The target is dimethyladenosine transferase from Acidimicrobiaceae: MAGRIVTAELTIAAPADTIFDVLARPALHPVLDGSGTVRGVLTGPERLSLGARFGMRMRLVVPYVMWNRVVAFDEGREIAWAHLGRHIWRYRLTPEGEQLTRVVESFEWDDAPLRLVYEMTGVPERNALAMRLSLARLEALVTGERRAEGGQSA

The starting design is a 94-residue minibinder: DDEEDDEFAFMAGLLAEYVPQADPPLAKLINLFLEQFQKLRKLRRQIEASDDEEERKELRRKAQIIKNILKQILKKIAKHKAEKQRRRRRFGLN

Co-folded model of the target and the binder:
């Protein structure tokens, strides 16, 4: 393994700013969750900003809170948050037209004791699958009204 | 504090799912981690329920001892993985 990163990507038929606005709202993260572990928002601002802290209610065998801090926030282009400096979730958005955006989601892990447990228990592989599902849900959320309107028009 | 406790809860979930795949020495370490984590959860509920500051202080001291134990068990788990990796790599490194 060349590095401690896994990625997933999807080109979504939506403006980059629309996609970014969804990612910047912690209340929408449970809707996007492909892992099945996110239960809801415990605390945090309605819309994220650089350095914002937020807590997500989680469950994996036992309940816990995932405590996050926003470490990258470039409107319409990049948003990332770190959990205690141990792993980073990141979205990078590349506009390919007014209504088309390439979205790359990544999960990066780095901390020594947490890293070994992550790798031993298969977290990177589980998250790679979960990220593909999350991108599909993101696509459905930002394009859902358009598909519904198109179906109604037909 | 709360963040560290939540980190241990996350680790407990991962390790609990993994333990059926662990070799016997590793499974023993994981089960010890899970046992100590349950003691920490119990202490946190007792701290939350207590109105007596002296009692809360003693319970926090006990909780800190358990957190130190949890950290040491994670180090032993990491050492176990590293030792198994070295054994497998001996044939691959010359």
């Amino acid at each position: 393994m060349a590095g401690r990163i896994v990625t997933a990507e999807l080109t979504i038929a939506a403006p980059a700013d629309t996609i970014f606005d969804v990612l910047a709202r912690p209340a929408l993260h449970p809707v996007l969750d492909g892992s099945g572990t996110v239960r809801g928002v415990l605390t945090g601002p309605e819309r994220l900003s650089l350095g914002a802290r937020f807590g997500m209610r989680m469950r994996l065998v036992v309940p816990y809170v995932m405590w996050n801090r926003v470490v990258a926030f470039d409107e319409g282009r990049e948003i990332a948050w770190a959990h205690l400096g141990r792993h980073i979730w990141r979205y990078r958005l590349t506009p390919e037209g007014e209504q088309l955006t390439r979205v790359v989601e990544s999960f990066e892990w780095d901390d020594a004791p947490l890293r070994l447990v992550y790798e031993m228990t298969g977290v990177p592989e589980r998250n790679a699958l979960a990220m593909r599902l999350s991108l599909a849900r993101l696509e459905a959320l930002v394009t859902g009204e358009r598909r519904a309107e198109g179906g109604q028009s037909a | 504090d709360d963040e560290e406790d939540d980190e241990f809860a996350f680790m407990a979930g991962l390790l609990a799912e993994y333990v059926p795949q662990a070799d016997p020495p590793l499974a023993k370490l994981i089960n010890l981690f899970l046992e100590q984590f349950q003691k920490l959860r119990k202490l946190r509920r007792q701290i939350e329920a207590s109105d007596d500051e002296e009692e809360r202080k003693e319970l926090r001291r006990k909780a800190q001892i358990i957190k130190n134990i949890l950290k040491q068990i994670l180090k032993k788990i990491a050492k176990h993985k590293a030792e198994k990796q070295r054994r497998r790599r001996r044939f691959g490194l010359n």

Nothing here is measured: both the structures and the effects on binding are computed predictions.

## Mutant 1: positions 18 and 37

Y18, in the binder's first helix, rests on target M120 and T121, while F37, in its second, grazes target V62. With Y to L at position 18 and F to I at position 37, is the mutant predicted to bind more tightly than the starting design?

No, less tightly, so the starting design remains the template, the best design so far and the base for the next mutant. The mutant cannot be placed reliably on the target, which leaves the cause unclear.

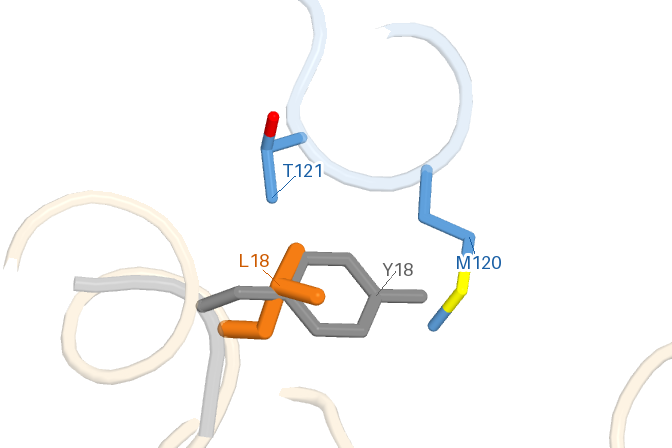
Y to L at position 18, with the old side chain in gray, the new one in orange, and target M120 and T121 in blue. Throughout, dashed lines are the polar contacts of just the one model drawn; the discussion ignores those that don't recur across predictions.

## Mutant 2: position 6

Binder D6, in the first helix, lies against target Y64, V65 and W67, hydrogen bonding to W67 and the V65 backbone. Is D to G at position 6 predicted to help, hurt or be neutral?

It comes out about neutral, and the template keeps D6. Glycine only brushes target Y64 and V65. Binder E7 loses its hydrogen bond to target H83, while binder F10 gains contact with target M66. The aspartate's hydrogen bonds appear dispensable in this setting.

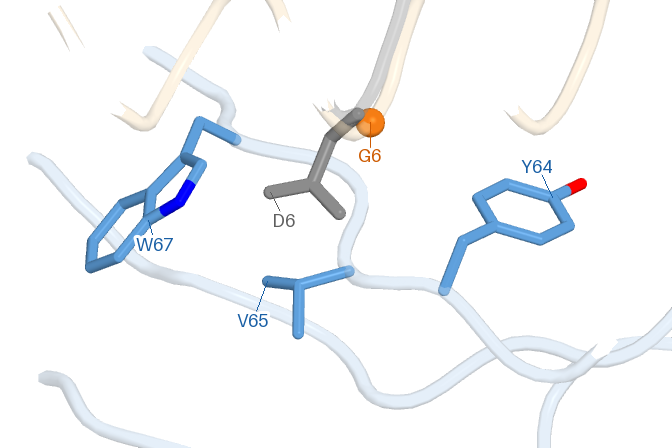
D to G at position 6, beside target Y64, V65 and W67.

## Mutant 3: positions 14, 18 and 74

In the binder's first helix, L14 sits among target L60, T121 and V123, and Y18 meets target M120 and T121. L74, in its third helix, has no steady target contact. Would L to Y at position 14, Y to F at position 18 and L to H at position 74 make predicted binding weaker or stronger?

Much weaker, most likely, and the template stands. No dependable bound structure emerges. Crowding at position 14 or a disturbed fold around position 74 could contribute, but the effects cannot be separated.

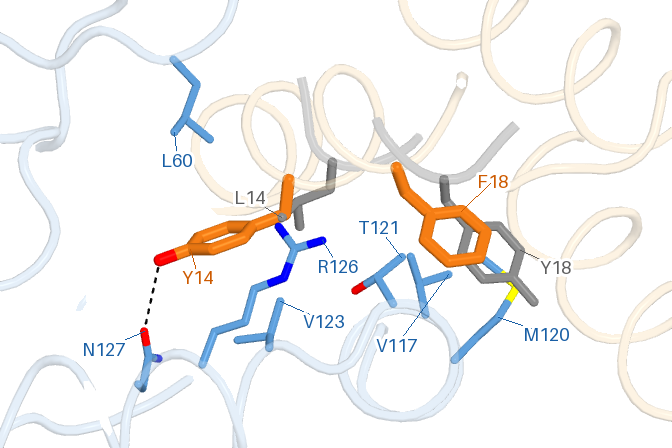
L to Y at position 14 and Y to F at position 18, with target residues including L60, M120, T121 and V123.

## Mutant 4: position 81

Binder K81, in the third helix, touches target M120. If the template acquires K to Y at position 81, which way does predicted affinity move?

Upward, most likely, and this mutant becomes the template. Y81 keeps the contact with target M120 and extends to L116 and E119 on the same target helix. Binder F10 also picks up target M66. The broad aromatic ring probably covers this helix better than a slender, flexible lysine.

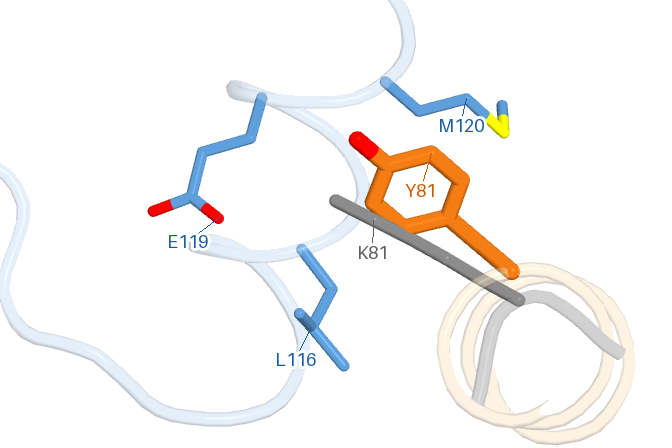
K to Y at position 81, beside target L116, E119 and M120.

## Mutant 5: position 81

Binder Y81 now spans target L116, E119 and M120. With Y to T at position 81, is the design expected to lose or gain affinity?

It loses predicted affinity, so Y81 stays. Threonine reaches only target M120, as lysine does, which supports the idea that this position benefits from a large, flat side chain.

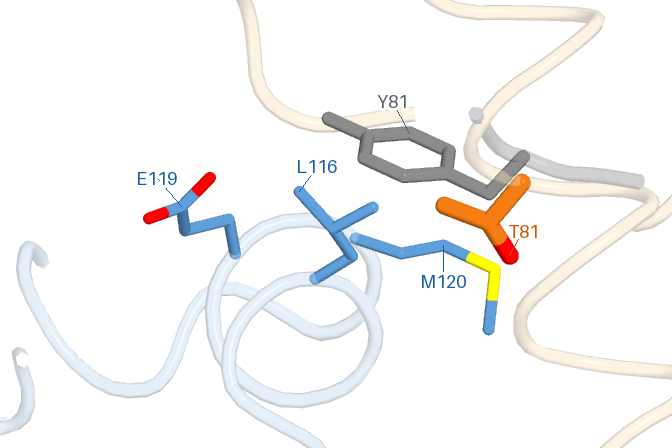
Y to T at position 81, beside target L116, E119 and M120.

## Mutant 6: positions 10 and 72

Binder F10, in the first helix, nestles against target Y64, M66 and Y118, while binder Q72, in the third, makes no lasting target contact. Do F to W at position 10 and Q to K at position 72 give tighter modelled binding?

Yes, the mutant is predicted to bind more tightly, and both substitutions enter the template. W10 keeps the phenylalanine's partners and adds target H87, although binder A9 and M11 lose touch with target Y64 and Y118, respectively. Since K72 stays off the target, the larger ring filling an aromatic patch is the likelier explanation, but neither substitution is tested alone.

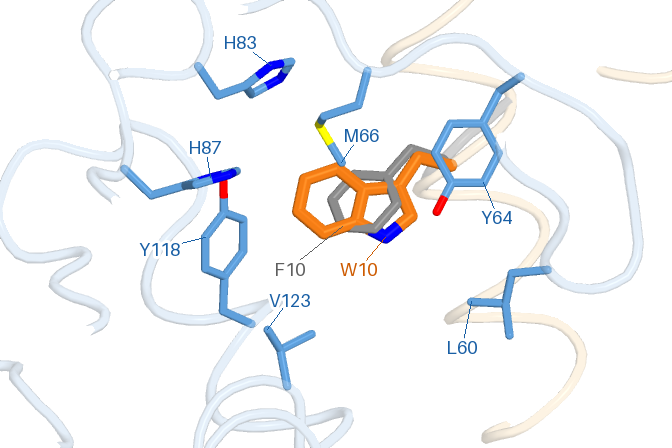
F to W at position 10, among target residues including Y64, M66, H87 and Y118.

## Mutant 7: position 32

Binder L32, in the second helix, has no consistent contact with the target. Does L to N at position 32 rate as helpful, harmful or neutral in the prediction?

Roughly neutral, and the template keeps L32. Asparagine does not engage the target either, which probably explains why the added polarity matters so little.

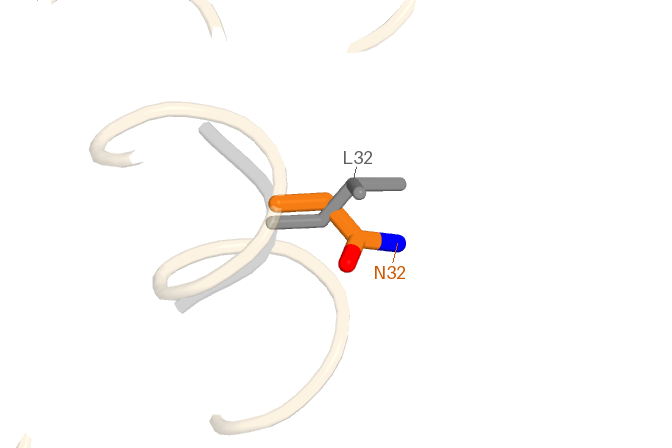
L to N at position 32, with no target residue near enough to draw.

## Mutant 8: position 14

Binder L14 fits against target L60, T121 and V123. Would L to Y at position 14, on its own, make computed binding weaker or stronger?

Far weaker, most likely, so L14 stays. Tyrosine touches the same target residues plus R126. Binder A9, M11 and F37 gain contacts with target Y64, V117 and V62, respectively, while binder E17 comes away from target L60. The site seems shaped for leucine, and the bulky ring may force the binder to sit differently. More contacts need not mean a better fit.

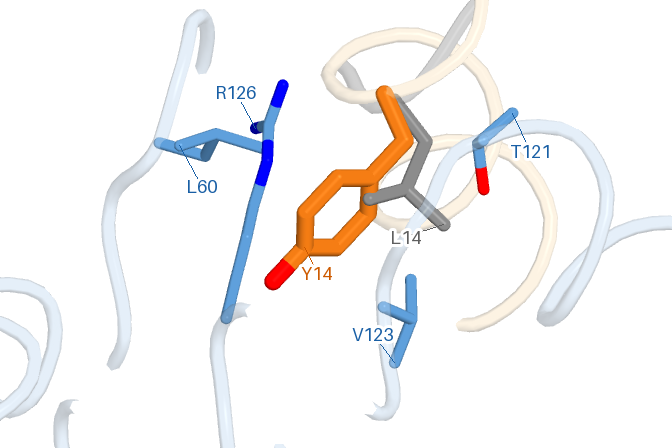
L to Y at position 14, beside target L60, T121, V123 and R126.

## Mutant 9: positions 1 and 17

Binder E17, in the first helix, leans on target L60 and forms a salt bridge with target R126. Binder D1, in the opening loop, has no steady target partner. Where does predicted affinity go with D to I at position 1 and E to Y at position 17?

Downward, most likely, and the template is unchanged. Neither new residue holds on to the target. Losing the charge pair with target R126 is a plausible cause, though an effect of position 1 cannot be excluded.

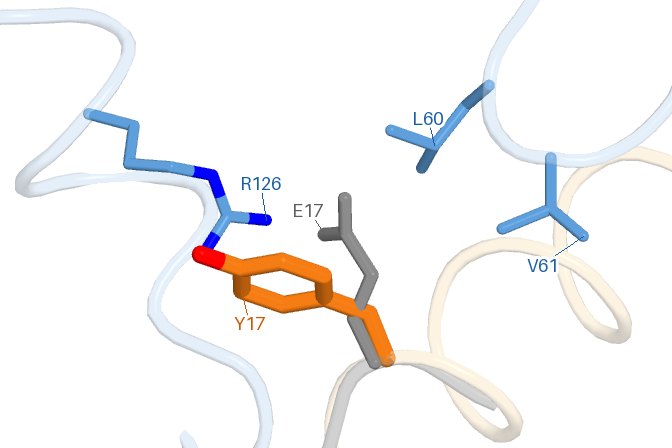
E to Y at position 17, with target L60, V61 and R126.

## Mutant 10: positions 3, 7 and 11

Along the binder's first helix, E3 forms a salt bridge with target R53 and touches target W67 and L84. Binder E7 pairs with target R86 and hydrogen bonds to target H83, and binder M11 meets target L114. Is affinity predicted to be lost or gained with E to P at position 3, E to Y at position 7 and M to L at position 11?

The mutant gains predicted affinity, and all three substitutions join the template. Y7 lies against target H83, G85, L114 and Y118, hydrogen bonding to the last. P3 retains target W67, L11 skims target L114, V117 and Y118, and binder W10 now reaches target V123. The tyrosine's packing may outweigh the lost salt bridges, which often contribute little when exposed to water, but the gain belongs to the three substitutions together.

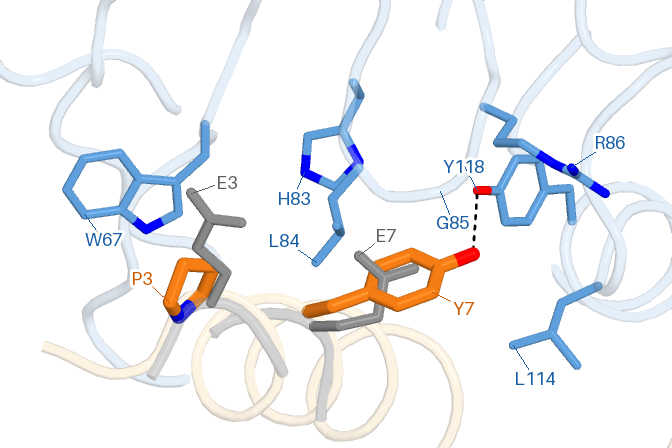
E to Y at position 7 and E to P at position 3, with target residues including W67, H83, G85, L114 and Y118.

## Mutant 11: position 17

Binder E17 still touches target L60 and pairs with target R126. With E to W at position 17, is the mutant expected to bind more tightly than the template?

No, less tightly in the prediction, so E17 stays. Tryptophan makes only glancing contact with target T121 and R126. Together with the earlier tyrosine, this suggests that aromatic bulk cannot replace a negative charge beside the arginine.

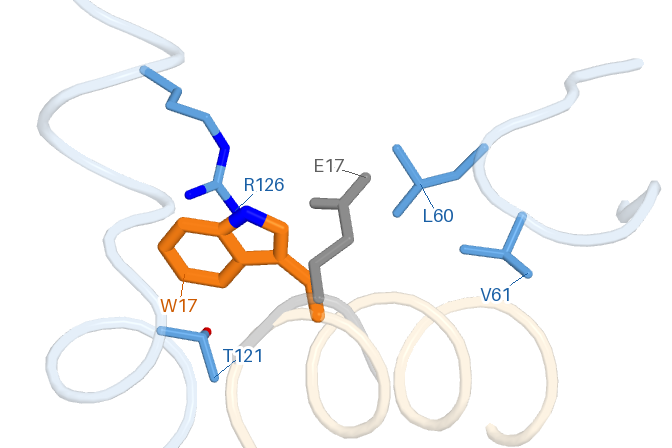
E to W at position 17, with target L60, V61, T121 and R126.

## Mutant 12: positions 14, 18 and 48

Binder L14 contacts target L60, T121 and V123, and binder Y18 covers target M120 and T121. E48, in the binder's second helix, lacks a steady target contact. Do L to P at position 14, Y to K at position 18 and E to R at position 48 help predicted binding, hurt it or leave it alone?

They hurt it badly in the prediction, and none is kept. P14 loses target L60, while K18 loses target T121 but touches M120 and hydrogen bonds to its backbone. Binder E17 and I77 also part from target L60 and M120, respectively, and new contacts from binder L11, L15 and R41 do not compensate. Proline may distort the helix here, whereas at position 3 it sits in the first turn, where it is usually tolerated. Its share of the loss is unknown.

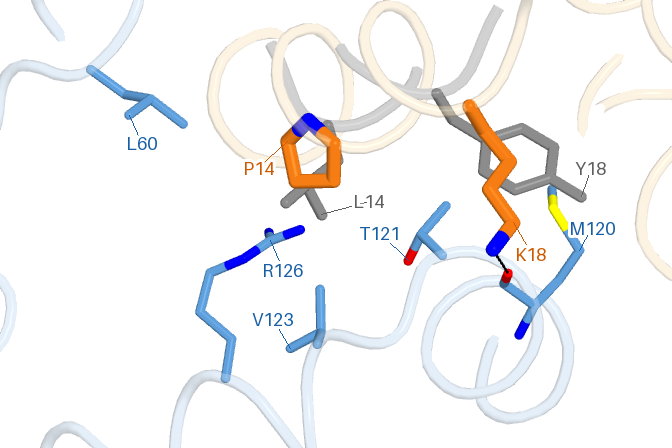
L to P at position 14 and Y to K at position 18, with target L60, M120, T121, V123 and R126.

## Mutant 13: position 6

Binder D6 lies along target Y64, V65 and W67, with hydrogen bonds to the latter two. Would D to R at position 6 leave modelled binding weaker or stronger?

Much weaker, most likely, and the template keeps D6. Arginine touches only target V65 and makes neither hydrogen bond. Because glycine is tolerated in an earlier template, the missing bonds may not be the whole explanation. A long, positive side chain probably fits poorly against this target strand.

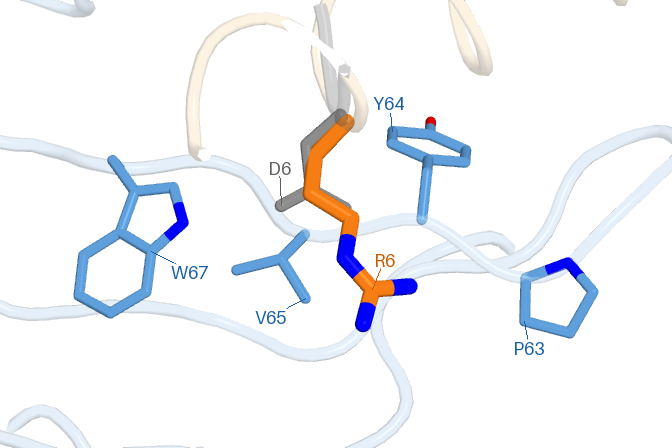
D to R at position 6, beside target P63, Y64, V65 and W67.

## Mutant 14: position 7

Binder Y7 contacts target H83, G85 and L114 and hydrogen bonds to target Y118. If the template takes Y to S at position 7, which way does computed affinity move?

Sharply downward, most likely, so Y7 stays. Serine scarcely reaches target H83, and a new contact between binder P3 and target L84 does not make up the difference. A hydroxyl alone seems insufficient: the ring probably both fills the space and carries that group to target Y118.

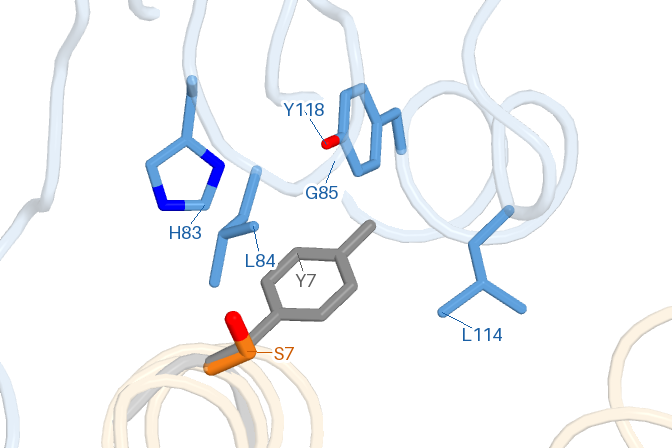
Y to S at position 7, with target H83, L84, G85, L114 and Y118.

## Mutant 15: positions 6, 17 and 26

Binder D6 holds target Y64, V65 and W67, and binder E17 meets target L60 and R126. L26, in the binder's second helix, touches target M120. Is affinity expected to be lost or gained with D to E at position 6, E to V at position 17 and L to G at position 26?

The predicted loss is large, and the template stands. E6 keeps the hydrogen bond to the target V65 backbone but loses the one to W67. V17 gives up the salt bridge and only grazes target V61, and G26 leaves target M120. These losses may add up, and glycine may also loosen its helix.

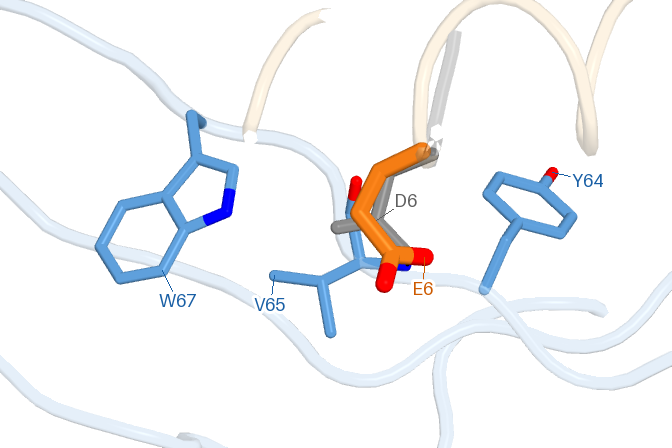
D to E at position 6, beside target Y64, V65 and W67.

## Mutant 16: positions 13, 14 and 74

In the binder's first helix, G13 brushes target L60 and V61, and L14 sits against target L60, T121 and V123. Binder L74 now touches target L114. Do G to E at position 13, L to M at position 14 and L to A at position 74 tighten predicted binding?

No, the mutant is predicted to bind far less tightly and is set aside. E13 contacts target L60 and hydrogen bonds to the backbone of target V61 and V62, and A74 still reaches target L114. However, binder M14 and E17 both lack contact with target L60, and binder D6 loses target Y64. Disturbed packing around target L60 may outweigh the new bonds, though no single substitution can be blamed.

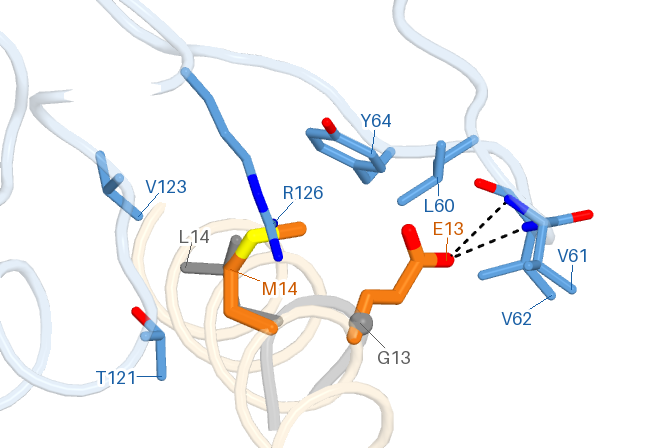
L to M at position 14 and G to E at position 13, with target residues including L60, V61, V62, T121 and V123.

## Which design comes out best?

Mutant 10 is the best overall, with a confidently modelled interface and far better predicted binding than the start: DDPEDDYFAWLAGLLAEYVPQADPPLAKLINLFLEQFQKLRKLRRQIEASDDEEERKELRRKAQIIKNILKKILKKIAKHYAEKQRRRRRFGLN

It carries E to P at position 3, E to Y at position 7, F to W at position 10, M to L at position 11, Q to K at position 72 and K to Y at position 81.

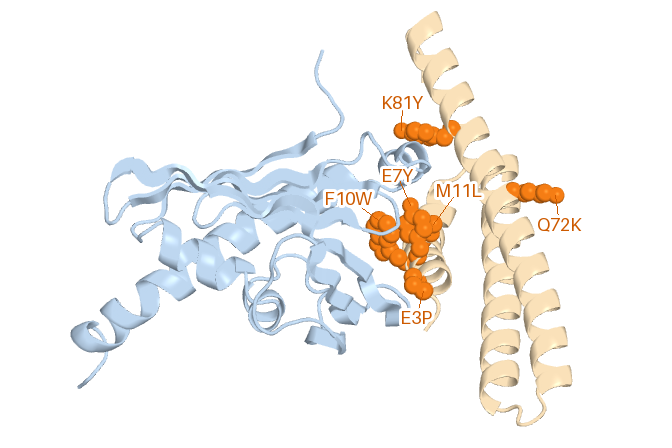
The final complex, with the target in pale blue, the binder in pale orange and the side chains that differ from the start as orange spheres.

## What does this target want from a binder?

The predictions favor an interface carried mainly by the binder's first helix. Large aromatics suit its early turns, with Y7 reaching target H83, L114 and Y118, and W10 against target Y64, M66 and H87. Further along, they favor leucine at position 14, beside target L60, T121 and V123, and glutamate at position 17, opposite target R126. From the third helix, a tyrosine at position 81 covers target L116, E119 and M120. Binder Y18, L26 and I77 also gather around target M120, though their individual contributions are untested. Position 6 accepts aspartate or, in the starting design, glycine.

The predictions argue against aromatics at positions 14 and 17, arginine at position 6, and small side chains at positions 7 and 81. With less certainty, they also argue against proline in the middle of the first helix.